# Side-chain chemistry at the interface with a bacterial 4Fe-4S protein

A site made largely of loops, with charged and nonpolar groups side by side, poses a chemical problem. A binder must cover the nonpolar surface, accommodate the charges and replace the hydrogen bonds lost when water is displaced. Here that site belonged to a bacterial 4Fe-4S dicluster domain-containing protein, and a 91-residue minibinder faced it with two helices.

Target: MEQLKQQTRERRRAKGRPVIDAELCKGCELCVSACPERVLTMAEATNSQGVHVAQIDPEGVCTACKACALICPDCAIEIYRFETGE

Starting binder: QSFRYEILRYKREARRILREMKRQGLRRLAYGLQDRASALMMYGFRDRRAAELYYREMRRFIRDNRRYFSPELVRRMERLADDAYRFLRQQ

Modelled complex:
């Protein structure tokens, strides 16, 4: 138990999280290729339009670089930057 | 101010407008606006003729469908298009 807690505390923390609007995404996969940390994948399930939507790996370490939001041609991605705990 | 900032600001406002249209039951029209907003920024970047073409197409879409939108929503859509075109002309 203690060793697992120590390993978890030493993991790099994500600095933000991309949020994809499932109804705006058209499944082009450009954001997956654009992410330098490779935290994005395409879902196996489809949305109401039959599209495999981009999603974040919940364990991914996003740096909030905003490359995915910048490249998305469908305006479907927003980056939420986590506040620093001062 | 910066190139990246202006693109992200544009996409954030576009997303907010599209979400509002979907909340109002205007999903089909939201897809129409989405396609035109995307084309303007994508093809209008560093191509002044494309920027003007897609700007006019986006303005035409808003005008032709204005009866479905509140006056406030129309103003937001028009401002979105105008701000994007102004930015693209400077590139």
């Amino acid at each position: 138990m203690e060793q697992l807690k120590q390993q978890t505390r030493e993991r790099r923390r994500a600095k933000g999280r991309p949020v994809i609007d499932a109804e705006l995404c058209k499944g082009c996969e450009l954001c997956v290729s654009a992410c330098p940390e490779r935290v994005l994948t395409m879902a196996e399930a489809t949305n109401s339009q039959g599209v495999h939507v981009a999603q974040i790996d919940p364990e991914g370490v996003c740096t909030a670089c905003k490359a995915c939001a910048l490249i998305c041609p469908d305006c479907a991605i927003e980056i939420y930057r986590f506040e620093t705990g001062e | 101010q910066s190139f990246r900032y202006e693109i992200l600001r544009y996409k954030r406002e576009a997303r907010r407008i599209l979400r509002e249209m979907k909340r109002q039951g205007l999903r089909r029209l939201a897809y129409g606006l989405q396609d035109r907003a995307s084309a303007l920024m994508m093809y209008g970047f560093r191509d002044r003729r494309a920027a003007e073409l897609y700007y006019r197409e986006m303005r035409r879409f808003i005008r032709d469908n204005r009866r479905y939108f509140s006056p406030e929503l129309v103003r937001r859509m028009e401002r979105l298009a105008d701000d994007a075109y102004r930015f693209l002309r400077q590139q």

All structures and binding effects below were predicted by computation, not measured in a laboratory. Each mutant was compared with its parent, the best design up to that point.

1. The first mutant had histidine in place of Arg15 and tyrosine in place of Leu18, both in the binder's first helix. Both original residues touched target Leu24. Arg15 also lay against Ala76, formed a salt bridge with Glu78 and hydrogen-bonded to the backbone of Cys75 and Ile77. The pair was predicted to destabilize the complex severely and was discarded. No reliable pose emerged, and the two effects could not be separated.

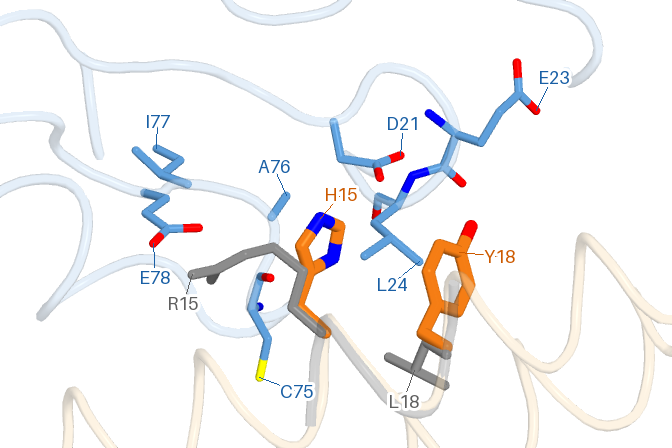
Histidine 15 and tyrosine 18 overlaid on the parent's pose near target Leu24 and Cys75 to Glu78, with old side chains gray, new ones orange and target residues blue. Here and below, any dashes link polar atoms that lie close in one sampled model; some don't hold up in repeat predictions, and the text doesn't count them.

2. Glutamate was put in place of binder Leu8, which rested on target Lys66, Ala69 and Leu70. The modelled interface deteriorated sharply, leaving no dependable binding geometry. Despite the nearby lysine, stripping water from a carboxylate was probably too costly on this largely nonpolar patch.

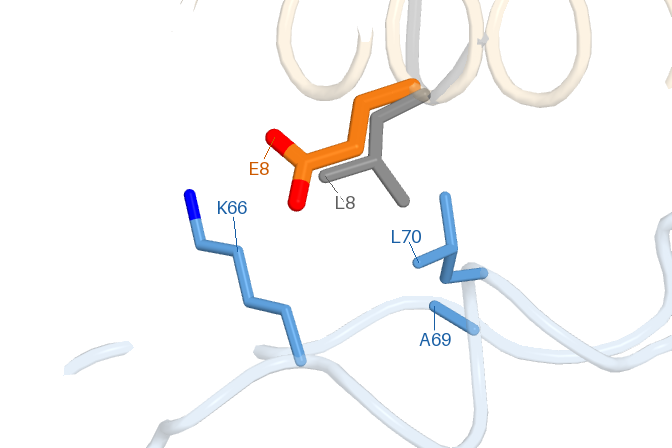
Glutamate in place of Leu8, overlaid on the parent's pose beside target Lys66, Ala69 and Leu70.

3. Methionine went in place of binder Arg4, and serine in place of Arg27 in the second helix. Arg4 had touched target Leu70 and hydrogen-bonded to the Cys65 backbone, while Arg27 had paired with Glu23. This mutant was superior by the score and became the parent. Met4 retained only the Leu70 contact, and Ser27 had no lasting partner. Methionine may have suited the nonpolar leucine, but neither mutation was tested alone.

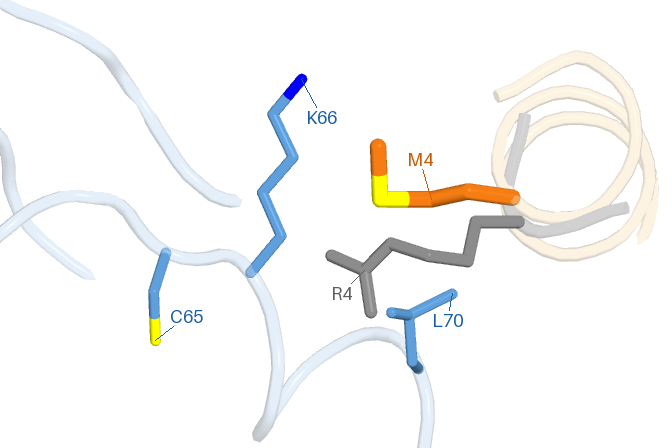
Methionine in place of Arg4, with target Cys65, Lys66 and Leu70.

4. Isoleucine was introduced in place of binder Arg15, which linked the Cys75 backbone to the Glu78 carboxylate and touched Leu24 and Ala76 of the target. Predicted binding was essentially unchanged, and the parent was retained. Ile15 lay along Cys75 to Glu78, while binder Arg16 took up a salt bridge with Glu78. Nonpolar packing and a neighboring charge apparently compensated for the missing arginine.

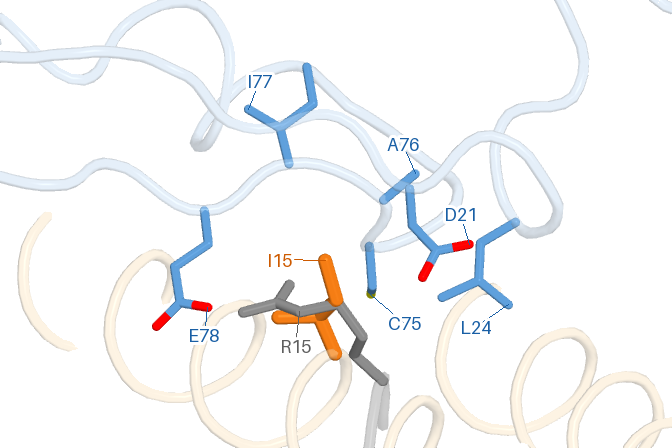
Isoleucine in place of Arg15, with target Asp21, Leu24 and Cys75 to Glu78.

5. This mutant combined glutamate in place of binder Arg15, the partner of target Glu78, with phenylalanine in place of Tyr31, which touched and hydrogen-bonded to target Gln49. It was far inferior by the score and could not be placed with confidence. Repulsion between Glu15 and Glu78 was a plausible cause, although loss of the tyrosine hydroxyl might also have contributed.

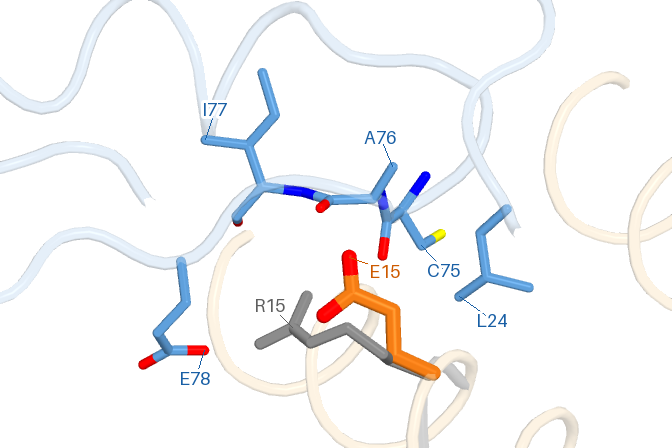
Glutamate in place of Arg15, overlaid on the parent's pose near target Leu24 and Cys75 to Glu78.

6. Leucine was placed where binder Lys11 had lain against target Cys75 and donated hydrogen bonds to the backbone of Leu70 and Cys72. The mutation was predicted to impair binding greatly, and no trustworthy pose was found. Leucine has no side-chain donor, so it would probably have covered these carbonyl oxygens without satisfying them.

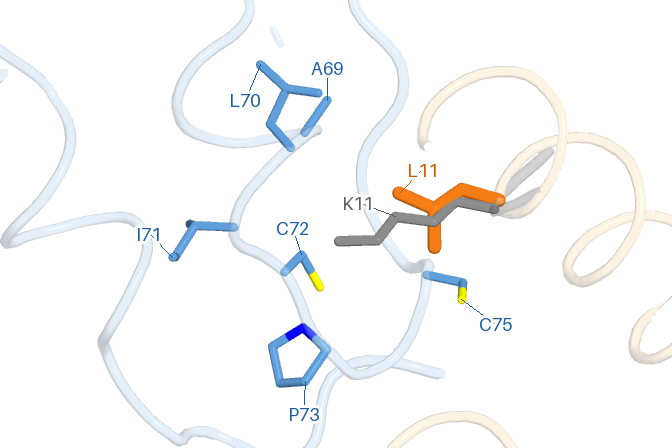
Leucine in place of Lys11, overlaid on the parent's pose beside target Ala69 to Pro73 and Cys75.

7. In the binder's second helix, arginine was put in place of Ser38, which touched target Pro73 and hydrogen-bonded to its backbone. The modelled interface improved, and this mutant became the parent. Arg38 gave up the hydrogen bond but packed against Pro73 and Asp74, forming a salt bridge with the latter. Its length and positive charge probably let it use a carboxylate that serine had left unengaged.

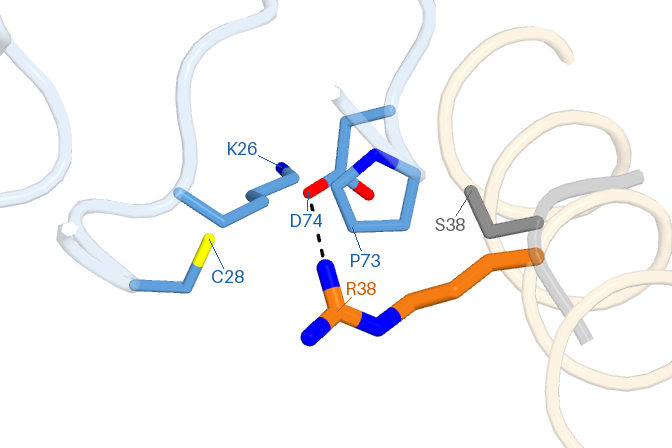
Arginine in place of Ser38, with target Lys26, Cys28, Pro73 and Asp74.

8. Arginine in place of binder Leu8 was combined with phenylalanine in place of Tyr31. The old residues had contacted the target's Lys66, Ala69 and Leu70 patch and Gln49, respectively. A large destabilization of the complex was predicted, with no credible pose. Arginine would have brought positive charge to nonpolar surface beside Lys66, but the share due to Phe31 remained unknown.

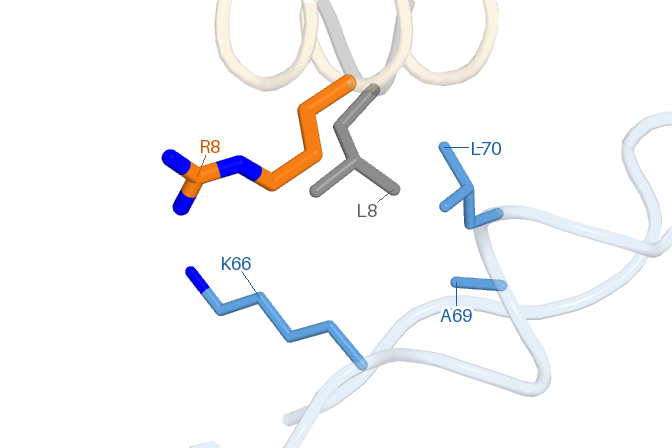
Arginine in place of Leu8, overlaid on the parent's pose beside target Lys66, Ala69 and Leu70.

9. The binder received histidine in place of Gln34 and leucine in place of Met42. Gln34 had hydrogen-bonded to the backbone of target Leu24 and Asp74, and Met42 had touched Pro73. The mutant was inferior by the score and was dropped. Leu42 still met Pro73, and His34 touched both Leu24 and Asp74 but hydrogen-bonded only to Asp74. Binder Tyr31 also lost its hydrogen bond to Gln49. A rigid ring may have bridged the two loops poorly, though neither mutation was isolated.

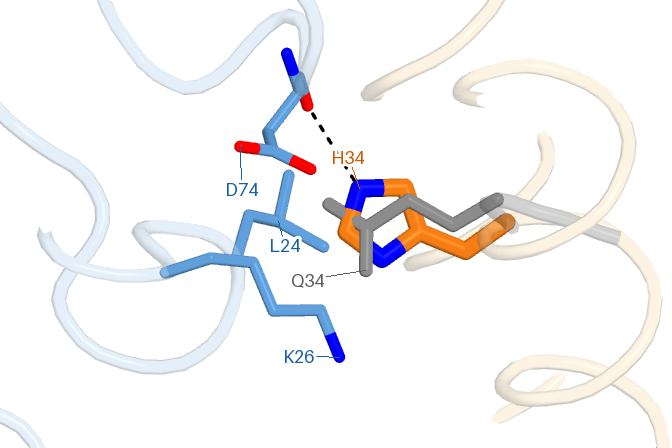
Histidine in place of Gln34, with target Leu24, Lys26 and Asp74.

10. Glutamine was tried in place of binder Leu18, whose only partner was target Leu24. The result was about level with the parent by the score and was not adopted. Gln18 kept that contact while hydrogen bonds shifted elsewhere, suggesting that its methylene groups supplied enough packing.

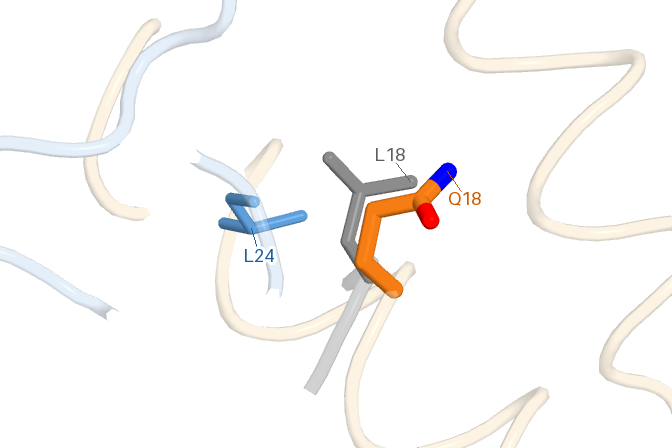
Glutamine in place of Leu18, with target Leu24.

11. Leucine in place of binder Lys11 was examined again, now in the parent carrying Arg38. The lysine still hydrogen-bonded to the backbone of target Leu70 and Cys72 and touched Cys75. Once more the modelled interface deteriorated drastically, with no reliable pose. The added salt bridge to Asp74 apparently could not compensate for the lost donor.

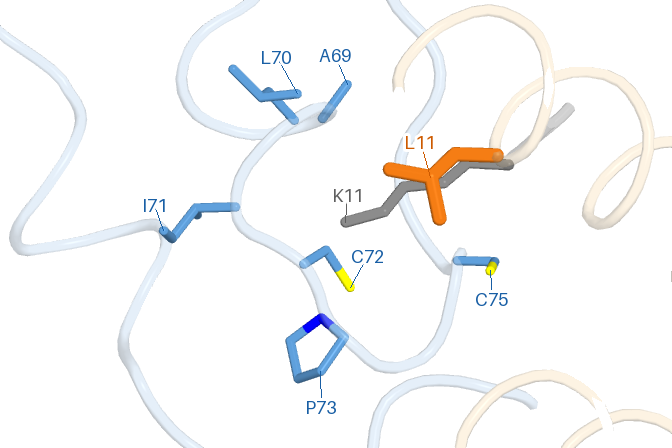
Leucine in place of Lys11 in the Arg38 background, with target Ala69 to Pro73 and Cys75.

12. Valine went in place of binder Tyr10, a first-helix residue with no persistent target contact. The mutation was predicted to leave the stability of the complex much as it was, and the parent stood. Val10 likewise found no partner, consistent with a position outside the interface, although binder Ile7 lost touch with target Leu70.

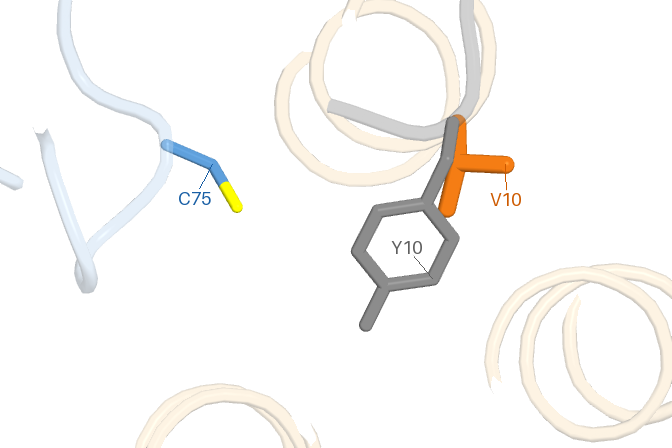
Valine in place of Tyr10, with target Cys75.

13. Leucine was put in place of binder Lys22, which by this stage merely rested against target Glu23, without a salt bridge. The mutation was predicted to improve binding and was carried forward. Leu22 packed against target Leu24, which binder Leu18 also touched. Trading an unpaired charge for more nonpolar contact was the likely benefit.

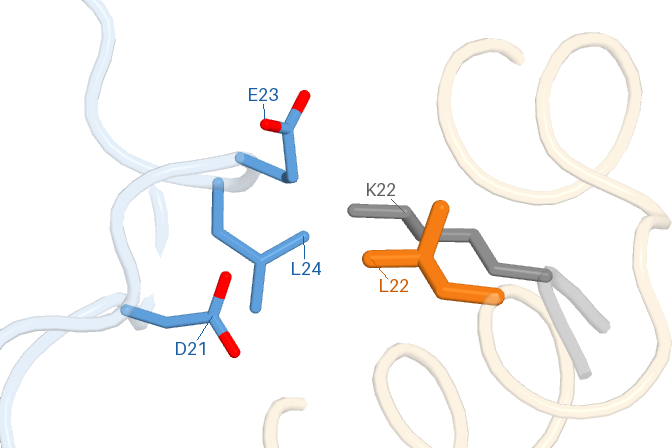
Leucine in place of Lys22, with target Asp21, Glu23 and Leu24.

14. Proline was introduced in place of binder Arg15, which now ran along target Cys75 to Glu78, hydrogen-bonding to the Ile77 backbone and pairing with Glu78. The mutant was greatly inferior by the score, and its position on the target was uncertain. Since isoleucine had been tolerated, loss of charge alone was an unlikely explanation. Proline, which lacks a backbone NH, probably disrupted the helix.

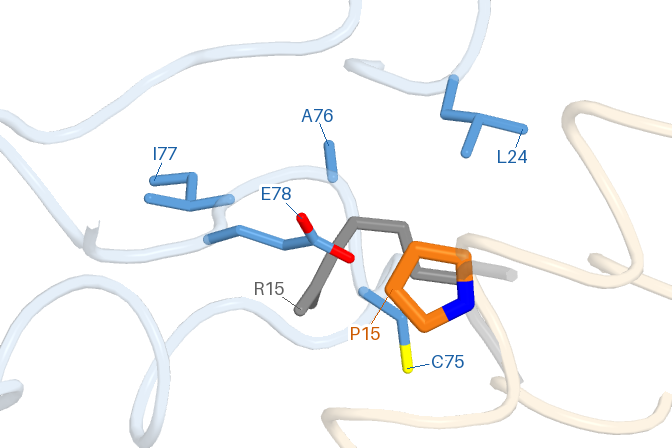
Proline in place of Arg15, overlaid on the parent's pose near target Leu24 and Cys75 to Glu78.

15. Arginine was put in place of binder Gln34, the hydrogen-bonded bridge between the backbones of target Leu24 and Asp74. This was predicted to destabilize the complex considerably, and the parent was kept. Arg34 held only the Leu24 hydrogen bond and pressed against target Lys26. Binder Arg38 also came close to Lys26, and binder Asp35 paired with that lysine but approached Asp74. The broken bridge and crowded like charges probably outweighed the new pairing.

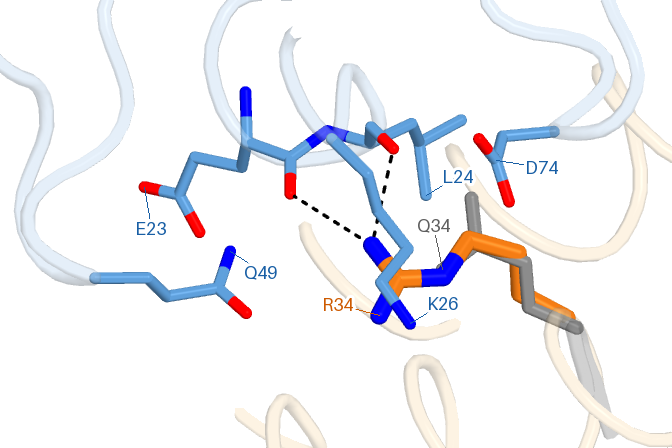
Arginine in place of Gln34, with target Glu23, Leu24, Lys26, Gln49 and Asp74.

16. Glutamine was tested in place of binder Leu8, which still covered target Lys66, Ala69 and Leu70. The mutation was predicted to impair binding and was rejected. Gln8 hydrogen-bonded to Lys66 and touched Leu70 but lost Ala69. The neutral amide was less damaging than glutamate had been, yet its hydrogen bond apparently did not repay the lost nonpolar packing.

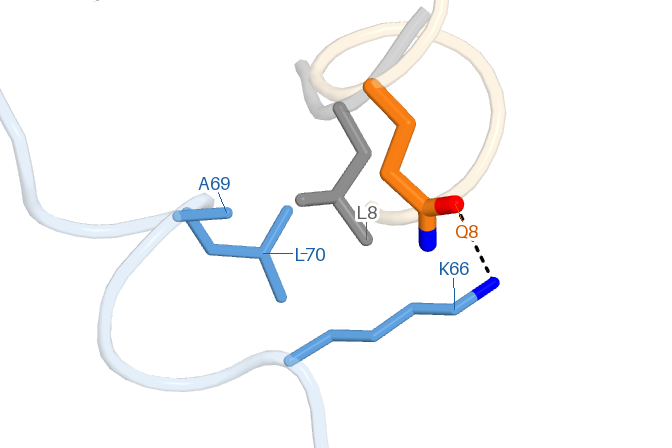
Glutamine in place of Leu8, with target Lys66, Ala69 and Leu70.

The best design was mutant 13, which carried Met4, Leu22, Ser27 and Arg38. It was far superior to the starting binder by the score, and its interface was modelled with confidence.

Final binder: QSFMYEILRYKREARRILREMLRQGLSRLAYGLQDRARALMMYGFRDRRAAELYYREMRRFIRDNRRYFSPELVRRMERLADDAYRFLRQQ

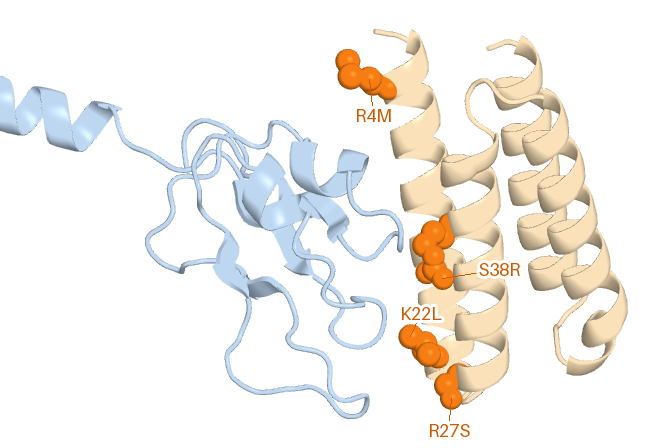
The whole final complex, with the target pale blue, the binder pale orange and side chains that differ from the start as orange spheres.

The predictions favored nonpolar side chains over two patches of the target: Leu8, flanked by Met4 and Ile7, around Ala69 and Leu70, and Leu22 against Leu24, where position 18 accepted leucine or glutamine. They favored hydrogen-bond donors toward exposed target backbone, namely Lys11 at Leu70 and Cys72, and the neutral Gln34 between Leu24 and Asp74. Arginine suited position 38, opposite Asp74, while position 15 accepted arginine or isoleucine along Cys75 to Glu78. Tyr31 was retained opposite Gln49, though never varied alone.

The predictions argued against polar or charged residues at binder position 8, loss of the donor at 11, proline at 15, and arginine at 34 beside target Lys26. Less certainly, they also disfavored an acid at 15 facing Glu78.